# Antibody design against a bacterial macro domain-containing protein

## Sequences and site

Target, a bacterial macro domain-containing protein (possibly one domain of it): MHIEKLEPGEVFVFGANATGAHGAGAARTAYEKFGAVWGQGNGLQGQSYGIDTMSGREVMAREVDVFLDFARQHPELTFLVTPIGCGIAGYTPAEVAPLFGDVPENVVLPEQFTEVLGD

Starting antibody Fv: VH: QVQLVQSGGGVVQPRRSLRLSCAASGFTFSKYRMHWVRQAPGKGLEWVAVIKRKPNVKYYADSVKGRFTVSRDNSKNTLYLQMNSLRAEDTSVYYCARANYVYRGGYRLNQYLDTWGQGTLVTVSS VL: QPVLTQPPSASGSPGQRVTISCSGSSSYMGRSYFNWYQQLPGTAPKLLIYSNNKRPSGVPDRFSGSKSGTSASLAISGLQSEDEAVYYCAASKIPSSKNVVFGGGTKLTVL

In silico complex, binder last:
């Protein structure tokens, strides 16, 4: 999955750590290109949204639920979800995709997750 | 050649049932989301139902929810619409259609109906 | 109830340019991609334009689409008698969308 540019109203959803050290992977892309804020771990930042994937599965599951509620409240935005948790955090798509079982229409899942979910 | 060939229409009395079929060829049917769209005489297009690759994931327009069931048999490359408790307002030409997508960076960002069946007339008449 | 509004009719003479508009509600529809379908008399709809402005193979380049904000336009240049049809705009949100929203259709008459 590789996005060079966002359209207006698109939001890049990336895996973050709790401290907002956006130094590698999708977090670095969000920091360099899409307005992520160094020092801010989770939540909306410019045209990006951080989900804490580095503080354990229970935290990640809660962070995904918070994200999905946020997306439901903002139907005017389109959220492009990276394969969060599947890089440095070490989870597989089979472990993460089920957290995205029922998403609002403005949430776009990566192919790694849609393949697991059968769409 | 990508093709959708429909069958199963006809004239039926209210509160009766009818099953429509849509036979697919020329593509890997099991890898595509499929839709039903209908058109009442002299009227516009109305979305009816969608079924995803996983046959148990399906959604309906409110006007047909609880009465219509979309299904697919991927081994037979066939899409179905079971229409129960039919009403006069269900009178329409019914189309099956294949969904396709525009991708950007591996994301599917636009859905469009790239191939349509020829249509099947259903008339619900008392 | 339609979310997308099209004029019910349009007309033009052979060789002229005709534009058909399609507008929807504000910020919600501003994130949608617009598709256009042509329905010739007695036939099934056919994809004409997808993703606002892209033409599938086999559609002549005299058909073009555009989007501005929450509205879309289909333009037909060099109008021909065989263009006489009903034209539907449709909005499709991201691929996880459950439904497709159609406009009411525009009947194009060629003089």
């Amino acid at each position: 999955m590789h996005i060079e540019k966002l359209e207006p109203g698109e939001v890049f959803v990336f895996g973050a750590n709790a401290t907002g050290a956006h130094g590698a992977g999708a977090a670095r892309t969000a920091y360099e290109k899409f307005g992520a804020v160094w020092g801010q771990g989770n939540g909306l930042q410019g045209q990006s949204y951080g989900i804490d994937t580095m503080s354990g599965r229970e935290v990640m599951a809660r962070e995904v639920d918070v994200f999905l509620d946020f997306a439901r409240q903002h139907p005017e935005l389109t959220f492009l979800v990276t394969p969060i948790g599947c890089g440095i955090a070490g989870y597989t798509p089979a472990e993460v995709a089920p957290l995205f079982g029922d998403v609002p229409e403005n949430v776009v899942l990566p192919e790694q997750f849609t393949e697991v979910l059968g769409d | 050649q990508v093709q959708l060939v429909q069958s199963g229409g006809g004239v039926v009395q209210p509160r009766r049932s009818l099953r429509l079929s849509c036979a697919a060829s020329g593509f890997t049917f099991s890898k595509y989301r499929m839709h039903w769209v209908r058109q009442a005489p002299g009227k516009g297009l109305e979305w009816v139902a969608v079924i995803k690759r996983k046959p148990n994931v399906k959604y309906y327009a409110d006007s047909v929810k609880g009465r219509f069931t979309v299904s697919r048999d991927n081994s037979k490359n066939t899409l179905y619409l079971q229409m129960n408790s039919l009403r006069a307002e269900d009178t329409s030409v019914y189309y099956c259609a294949r969904a396709n997508y525009v991708y950007r960076g591996g994301y599917r960002l636009n859905q469009y109906l790239d191939t349509w069946g020829q249509g099947t007339l259903v008339t619900v008449s008392s | 109830q339609p979310v997308l509004t099209q004029p019910p009719s349009a007309s033009g003479s052979p060789g002229q340019r005709v534009t058909i508009s399609c507008s929807g509600s504000s910020s919600y529809m501003g994130r949608s991609y617009f598709n256009w379908y042509q329905q010739l008399p007695g036939t099934a709809p056919k994809l004409l334009i997808y993703s606002n402005n892209k033409r599938p193979s086999g559609v002549p380049d005299r058909f073009s689409g555009s989007k501005s904000g929450t509205s879309a336009s289909l333009a037909i240049s060099g109008l021909q008698s065989e263009d006489e049809a009903v034209y539907y705009c449709a909005a499709s949100k991201i691929p996880s969308s459950k439904n497709v929203v159609f406009g009411g259709g525009t009947k194009l008459t060629v003089l």

Heavy- and light-chain residues carry the prefixes H: and L:, and target residues have none. Numbering is sequential along each chain. All structures and outcomes described here come from computation, with none measured in the laboratory.

The site combines a hydrophobic patch with an acidic rim. In the starting model, H:Y107 of CDR-H3 lies against M1, I3, L80, V81 and V108 to P110, and hydrogen bonds to the V81 backbone. H:R33, H:K52 and H:R108 form salt bridges with the C-terminal D119, while H:R53 pairs with E115 and H:R104 with E10. The light chain meets E76, E105 and V108. Each trial mutates the baseline, the best design up to that point, and is compared with it.

## CDR-H3 and the light-chain loops

Trial 1, H:Y103G/H:Y107R/L:Y28W, underperforms severely in silico and yields no reliable pose. Beforehand, H:Y103 only grazes E111, and L:Y28 in CDR-L1 has no consistent contact. H:Y107R is therefore the likeliest cause, since it exchanges an aromatic ring for a charge in the hydrophobic patch, although glycine may also loosen the loop.

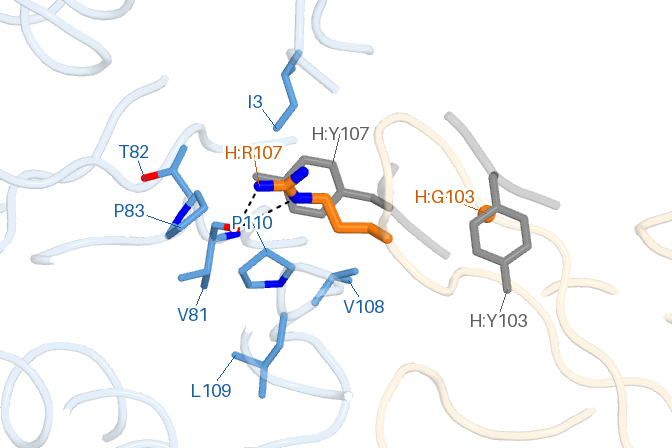
H:Y107R and H:Y103G near I3, V81 and V108 to P110, with old side chains in gray, new ones in orange and target residues in blue. In every panel, a dashed line is a polar contact in that particular model; a bond that most other predictions lack is treated as absent in the text.

In trial 2, H:R53L/L:Y28R/L:P95G is predicted to be tolerated, with no clear gain. Leucine in CDR-H2 gives up the arginine's contacts with E115, G118 and D119, and glycine in CDR-L3 only brushes the V108 surface that proline covered. L:R28 gains contact with P75. These changes may offset one another or may each matter little, and the baseline stays.

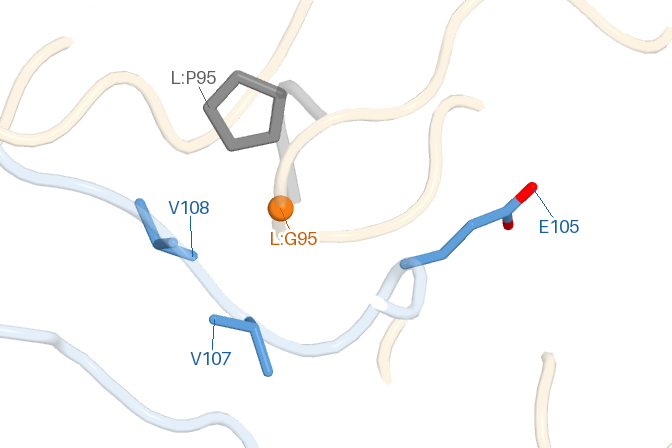
L:P95G beside E105, V107 and V108.

L:S97N, in trial 3, leaves the modelled interaction about the same and is not kept. Neither small polar side chain engages the target consistently from this CDR-L3 position.

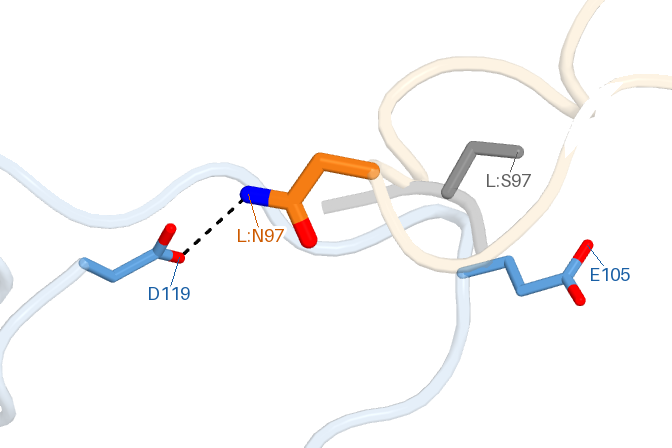
L:S97N with E105 and D119.

## The target's C-terminus

The H:R108D/L:S97Q pair of trial 4 is predicted to be highly damaging, and the model no longer places the antibody with confidence. H:R108 in CDR-H3 had packed against D119, formed a salt bridge with it and hydrogen bonded to its backbone. Aspartate would bring a negative charge to this acidic terminus. Repulsion is a more plausible explanation than the change at L:S97, which had no steady contact.

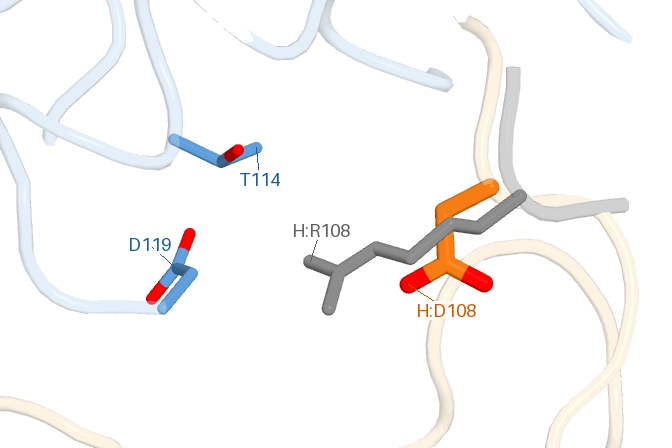
H:R108D near T114 and D119.

With H:K52L in trial 5, the modelled interaction gets stronger, and the variant becomes the baseline. Leucine in CDR-H2 gives up the salt bridge to D119 but still packs against it. Because H:R33 and H:R108 already pair with D119, the lysine's charge may be redundant and costly to shield from water. Across the interface, L:S97 gains packing and a hydrogen bond with E105, while L:P95 loses V108, so a small shift in pose may also contribute.

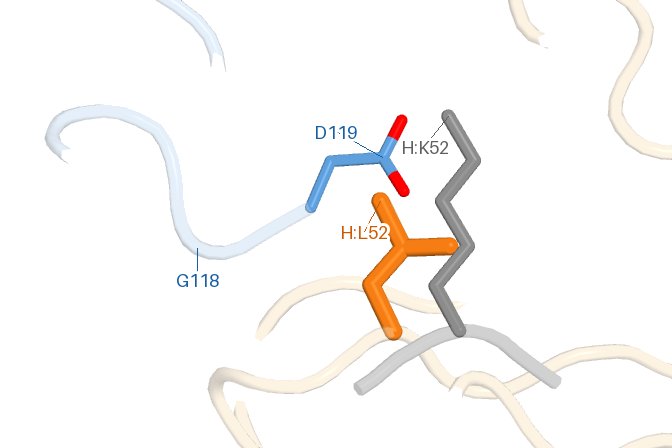
H:K52L next to G118 and D119.

## CDR-H3 and the surfaces around it

Trial 6 introduces H:Y103N, which is predicted to be neutral. Neither residue has a lasting contact with the target, suggesting that this ring, unlike a ring set into the interface, has little to contribute. The baseline is unchanged.

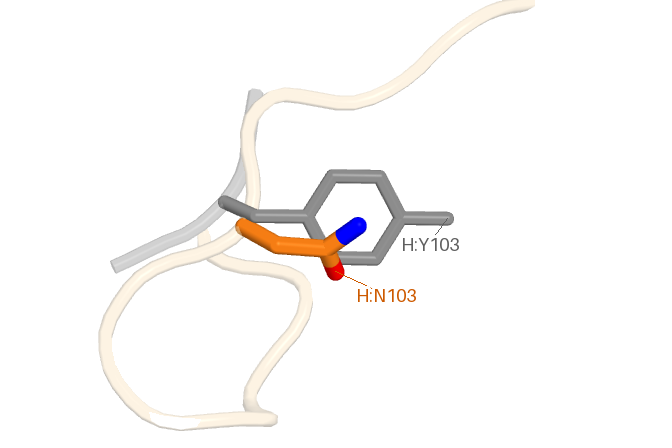
H:Y103N, with no target residue close enough to be drawn.

For trial 7, H:L52H/H:R104Y/L:R31I is predicted to destabilize the complex greatly, leaving no dependable pose. Tyrosine cannot reproduce the salt bridge from H:R104 to E10, isoleucine removes the CDR-L1 arginine that rested on E76, and histidine alters the packing at D119. Losing these positive charges along an acidic rim could explain the result, but the individual effects are unresolved.

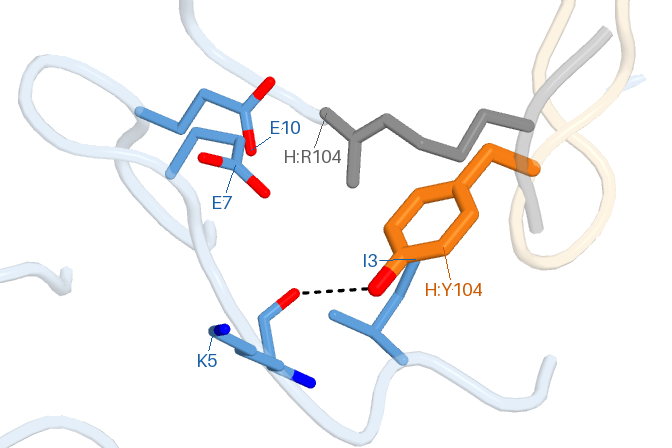
H:R104Y beside I3, K5, E7 and E10.

H:Y107L/L:R31L/L:K93F underperforms the baseline in trial 8. Leucine at heavy position 107 still packs against M1, L80 and V108 to P110, but loses I3, V81 and the backbone hydrogen bond. It appears to suit the patch chemically while lacking tyrosine's reach and hydroxyl. L:L31 contacts L77 and T78 in place of E76, and L:F93 loses the lysine's faint contact with E105. L:S97 also releases E105, and a new backbone hydrogen bond between H:G106 and E111 evidently does not compensate.

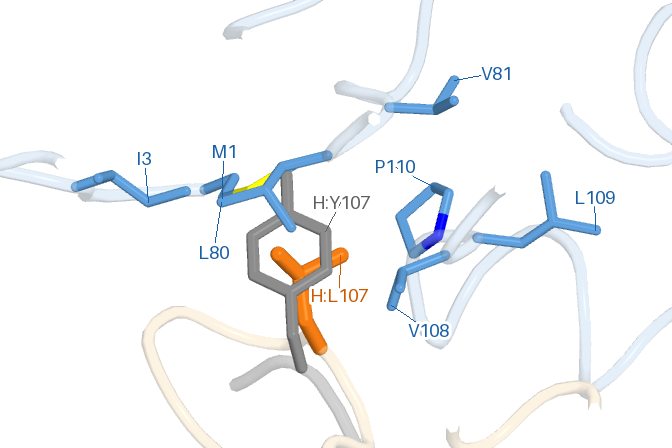
H:Y107L among M1, I3, L80, V81 and V108 to P110.

In trial 9, H:Y107P/L:I94L makes the modelled interaction far weaker, and no trustworthy pose emerges. Proline can neither span the patch nor donate tyrosine's hydrogen bond, and it constrains the loop backbone. L:I94 had lain along E105 to V108, so its replacement may contribute, though that change is more conservative.

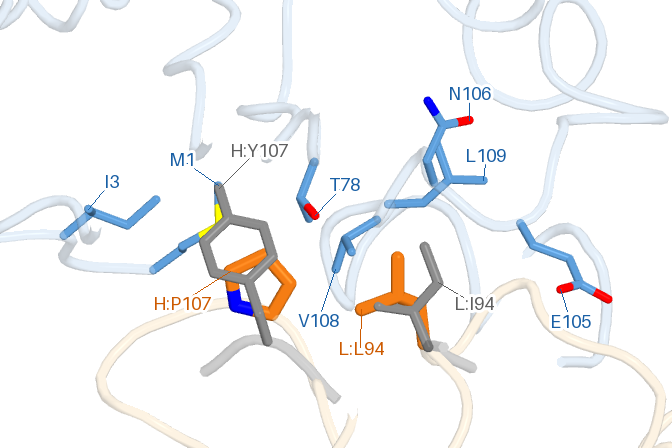
H:Y107P and L:I94L with M1, I3, T78, E105, N106, V108 and L109.

## CDR-H2 and the light-chain edge

Trial 10 combines H:R53L/L:I94G, which is predicted to be advantageous and is carried forward. H:L53 loses the E115 salt bridge and the packing on G118, but keeps the backbone hydrogen bond to G118 and contact with D119. Nearby, H:K54 loses L117.

Glycine gives up the isoleucine's packing along E105 to V108, yet its neighbors gain contacts: L:K93 packs against E105, L:P95 returns to V108, and L:S96 forms a backbone hydrogen bond with E105. A smaller, more flexible residue may let CDR-L3 settle against the target. H:R53L also appears in the neutral trial 2, but neither mutation is tested alone.

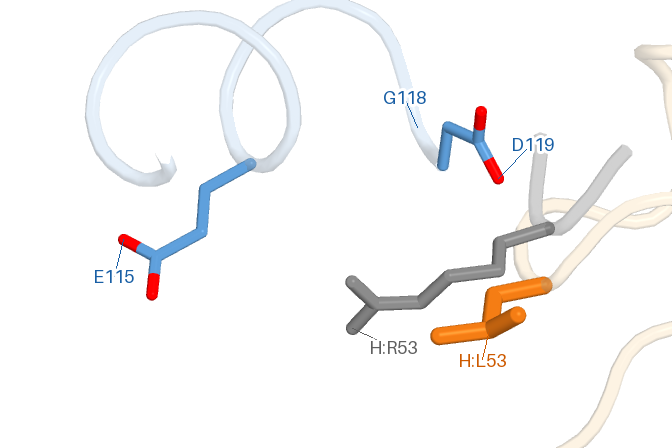
H:R53L near E115, G118 and D119.

The H:N110Y/H:L113F/L:Y28M variant of trial 11 outperforms the baseline in silico and replaces it. The mutated residues' own contacts do not explain this. In CDR-H3, H:Y110 only skims T78 and H:F113 stays clear of the target, while L:M28 loses the tyrosine's contact with P75. The gain may be indirect, through loop shape: H:R104 acquires packing and a salt bridge with E7, plus a hydrogen bond to the K5 backbone. H:K54 loses a hydrogen bond to the V116 backbone.

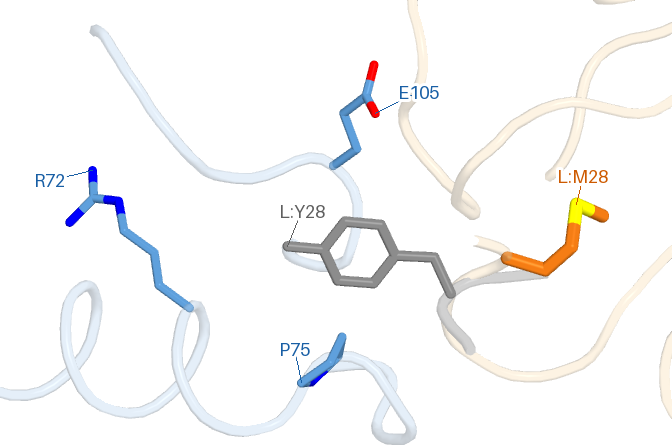
L:Y28M with R72, P75 and E105.

## The CDR-H3 tip and the E105 loop

H:V57L/H:R104M/H:Y107N, in trial 12, is predicted to be severely damaging and gives no well-defined complex. Methionine cannot maintain the salt bridges from H:R104 to E7 and E10, and asparagine is short and polar for the patch that H:Y107 covers. Either loss could be responsible. H:V57 in CDR-H2 had only marginal contact with L117 and G118, making it a less likely cause.

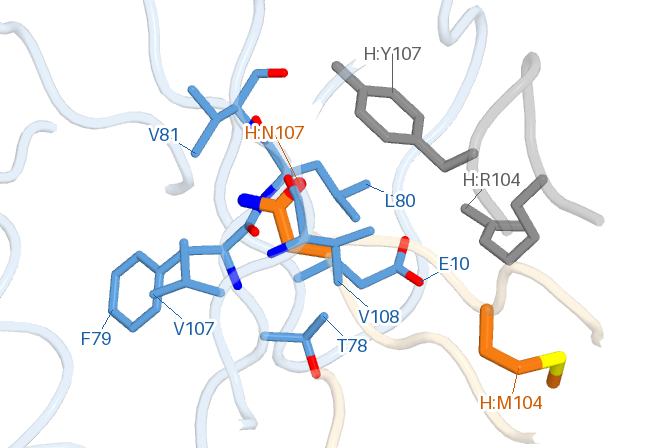
H:Y107N and H:R104M near E10, L80, V81 and V108, with the variant laid onto the baseline's pose.

The modelled interaction gets weaker with L:M29L/L:G94N/L:S97T in trial 13. L:M29 had packed against P75, E105 and N106, whereas the branched leucine has no stable contact, perhaps for lack of reach. L:N94 packs against E105, and L:T97 preserves the serine's contacts there. Elsewhere, L:G30 loses its backbone hydrogen bond with P75, H:R104 its packing on E7 and H:Y107 its contact with P110. New light-chain contacts with P75, E76 and E105 apparently fall short of making up for this, and the baseline stands.

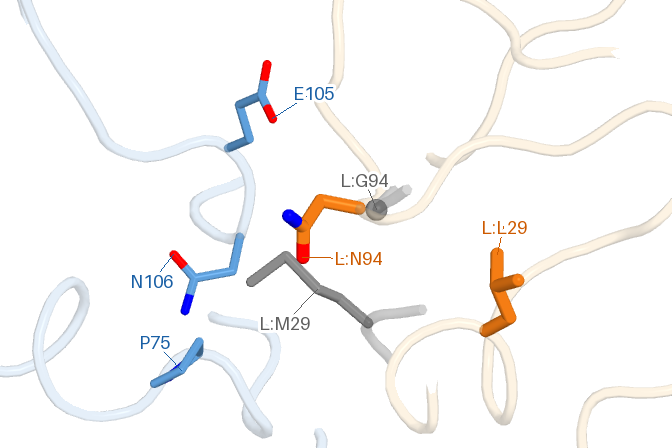
L:M29L and L:G94N beside P75, E105 and N106, with the baseline laid onto the variant's pose.

Trial 14, H:R108Y/L:P95Y, underperforms by a wide margin in silico. H:Y108 contacts E111 in place of D119, forfeiting the arginine's salt bridge and hydrogen bond. L:Y95 lies against T114, away from the surface of T78, E105, N106 and V108 that proline occupied. H:Y103 and H:G106 also engage E111, while H:R104 loses E7 and L:M29 loses P75. The pattern suggests that the antibody shifts to a less favorable position, though either tyrosine could drive the move.

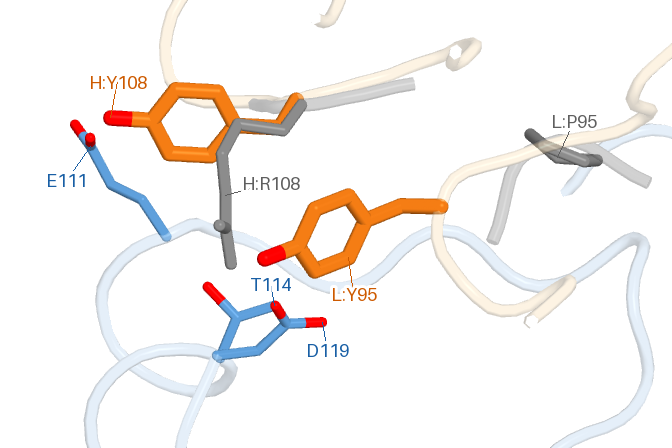
H:R108Y and L:P95Y near E111, T114 and D119, with the baseline laid onto the variant's pose.

## The resulting interface

The best design is that of trial 11, carrying H:K52L/H:R53L/H:N110Y/H:L113F/L:Y28M/L:I94G. It far outperforms the starting antibody in silico, and its interface is modelled with confidence.

Final antibody Fv: VH: QVQLVQSGGGVVQPRRSLRLSCAASGFTFSKYRMHWVRQAPGKGLEWVAVILLKPNVKYYADSVKGRFTVSRDNSKNTLYLQMNSLRAEDTSVYYCARANYVYRGGYRLYQYFDTWGQGTLVTVSS VL: QPVLTQPPSASGSPGQRVTISCSGSSSMMGRSYFNWYQQLPGTAPKLLIYSNNKRPSGVPDRFSGSKSGTSASLAISGLQSEDEAVYYCAASKGPSSKNVVFGGGTKLTVL

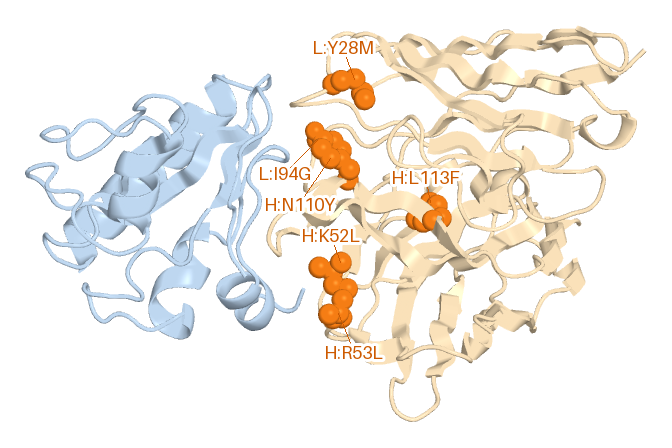
The whole final complex, with the target in pale blue, the antibody in pale orange and side chains that differ from the start as orange spheres.

The predictions favor tyrosine at H:107, covering the patch of I3, L80, V81 and V108 to P110 while hydrogen bonding to the V81 backbone. On either side they favor arginine, at H:104 for E7 and E10 and at H:108 for D119. Every variant that replaces one of these residues fares worse, although each carries other mutations too. In the final model, L:R31 and H:R33 add salt bridges to E7 and D119, respectively.

Not every salt bridge appears necessary: leucine is preferred to lysine at H:52 and is accommodated at H:53. On the light chain, the models favor methionine at L:29 against P75, E105 and N106, and a compact CDR-L3, with L:G94 and L:P95 beside small polar residues that hydrogen bond to E105. The changes to avoid, on these predictions, are a charged or smaller residue in the hydrophobic patch, an acid facing D119, loss of the flanking arginines and, more tentatively, added bulk at L:94 or L:95.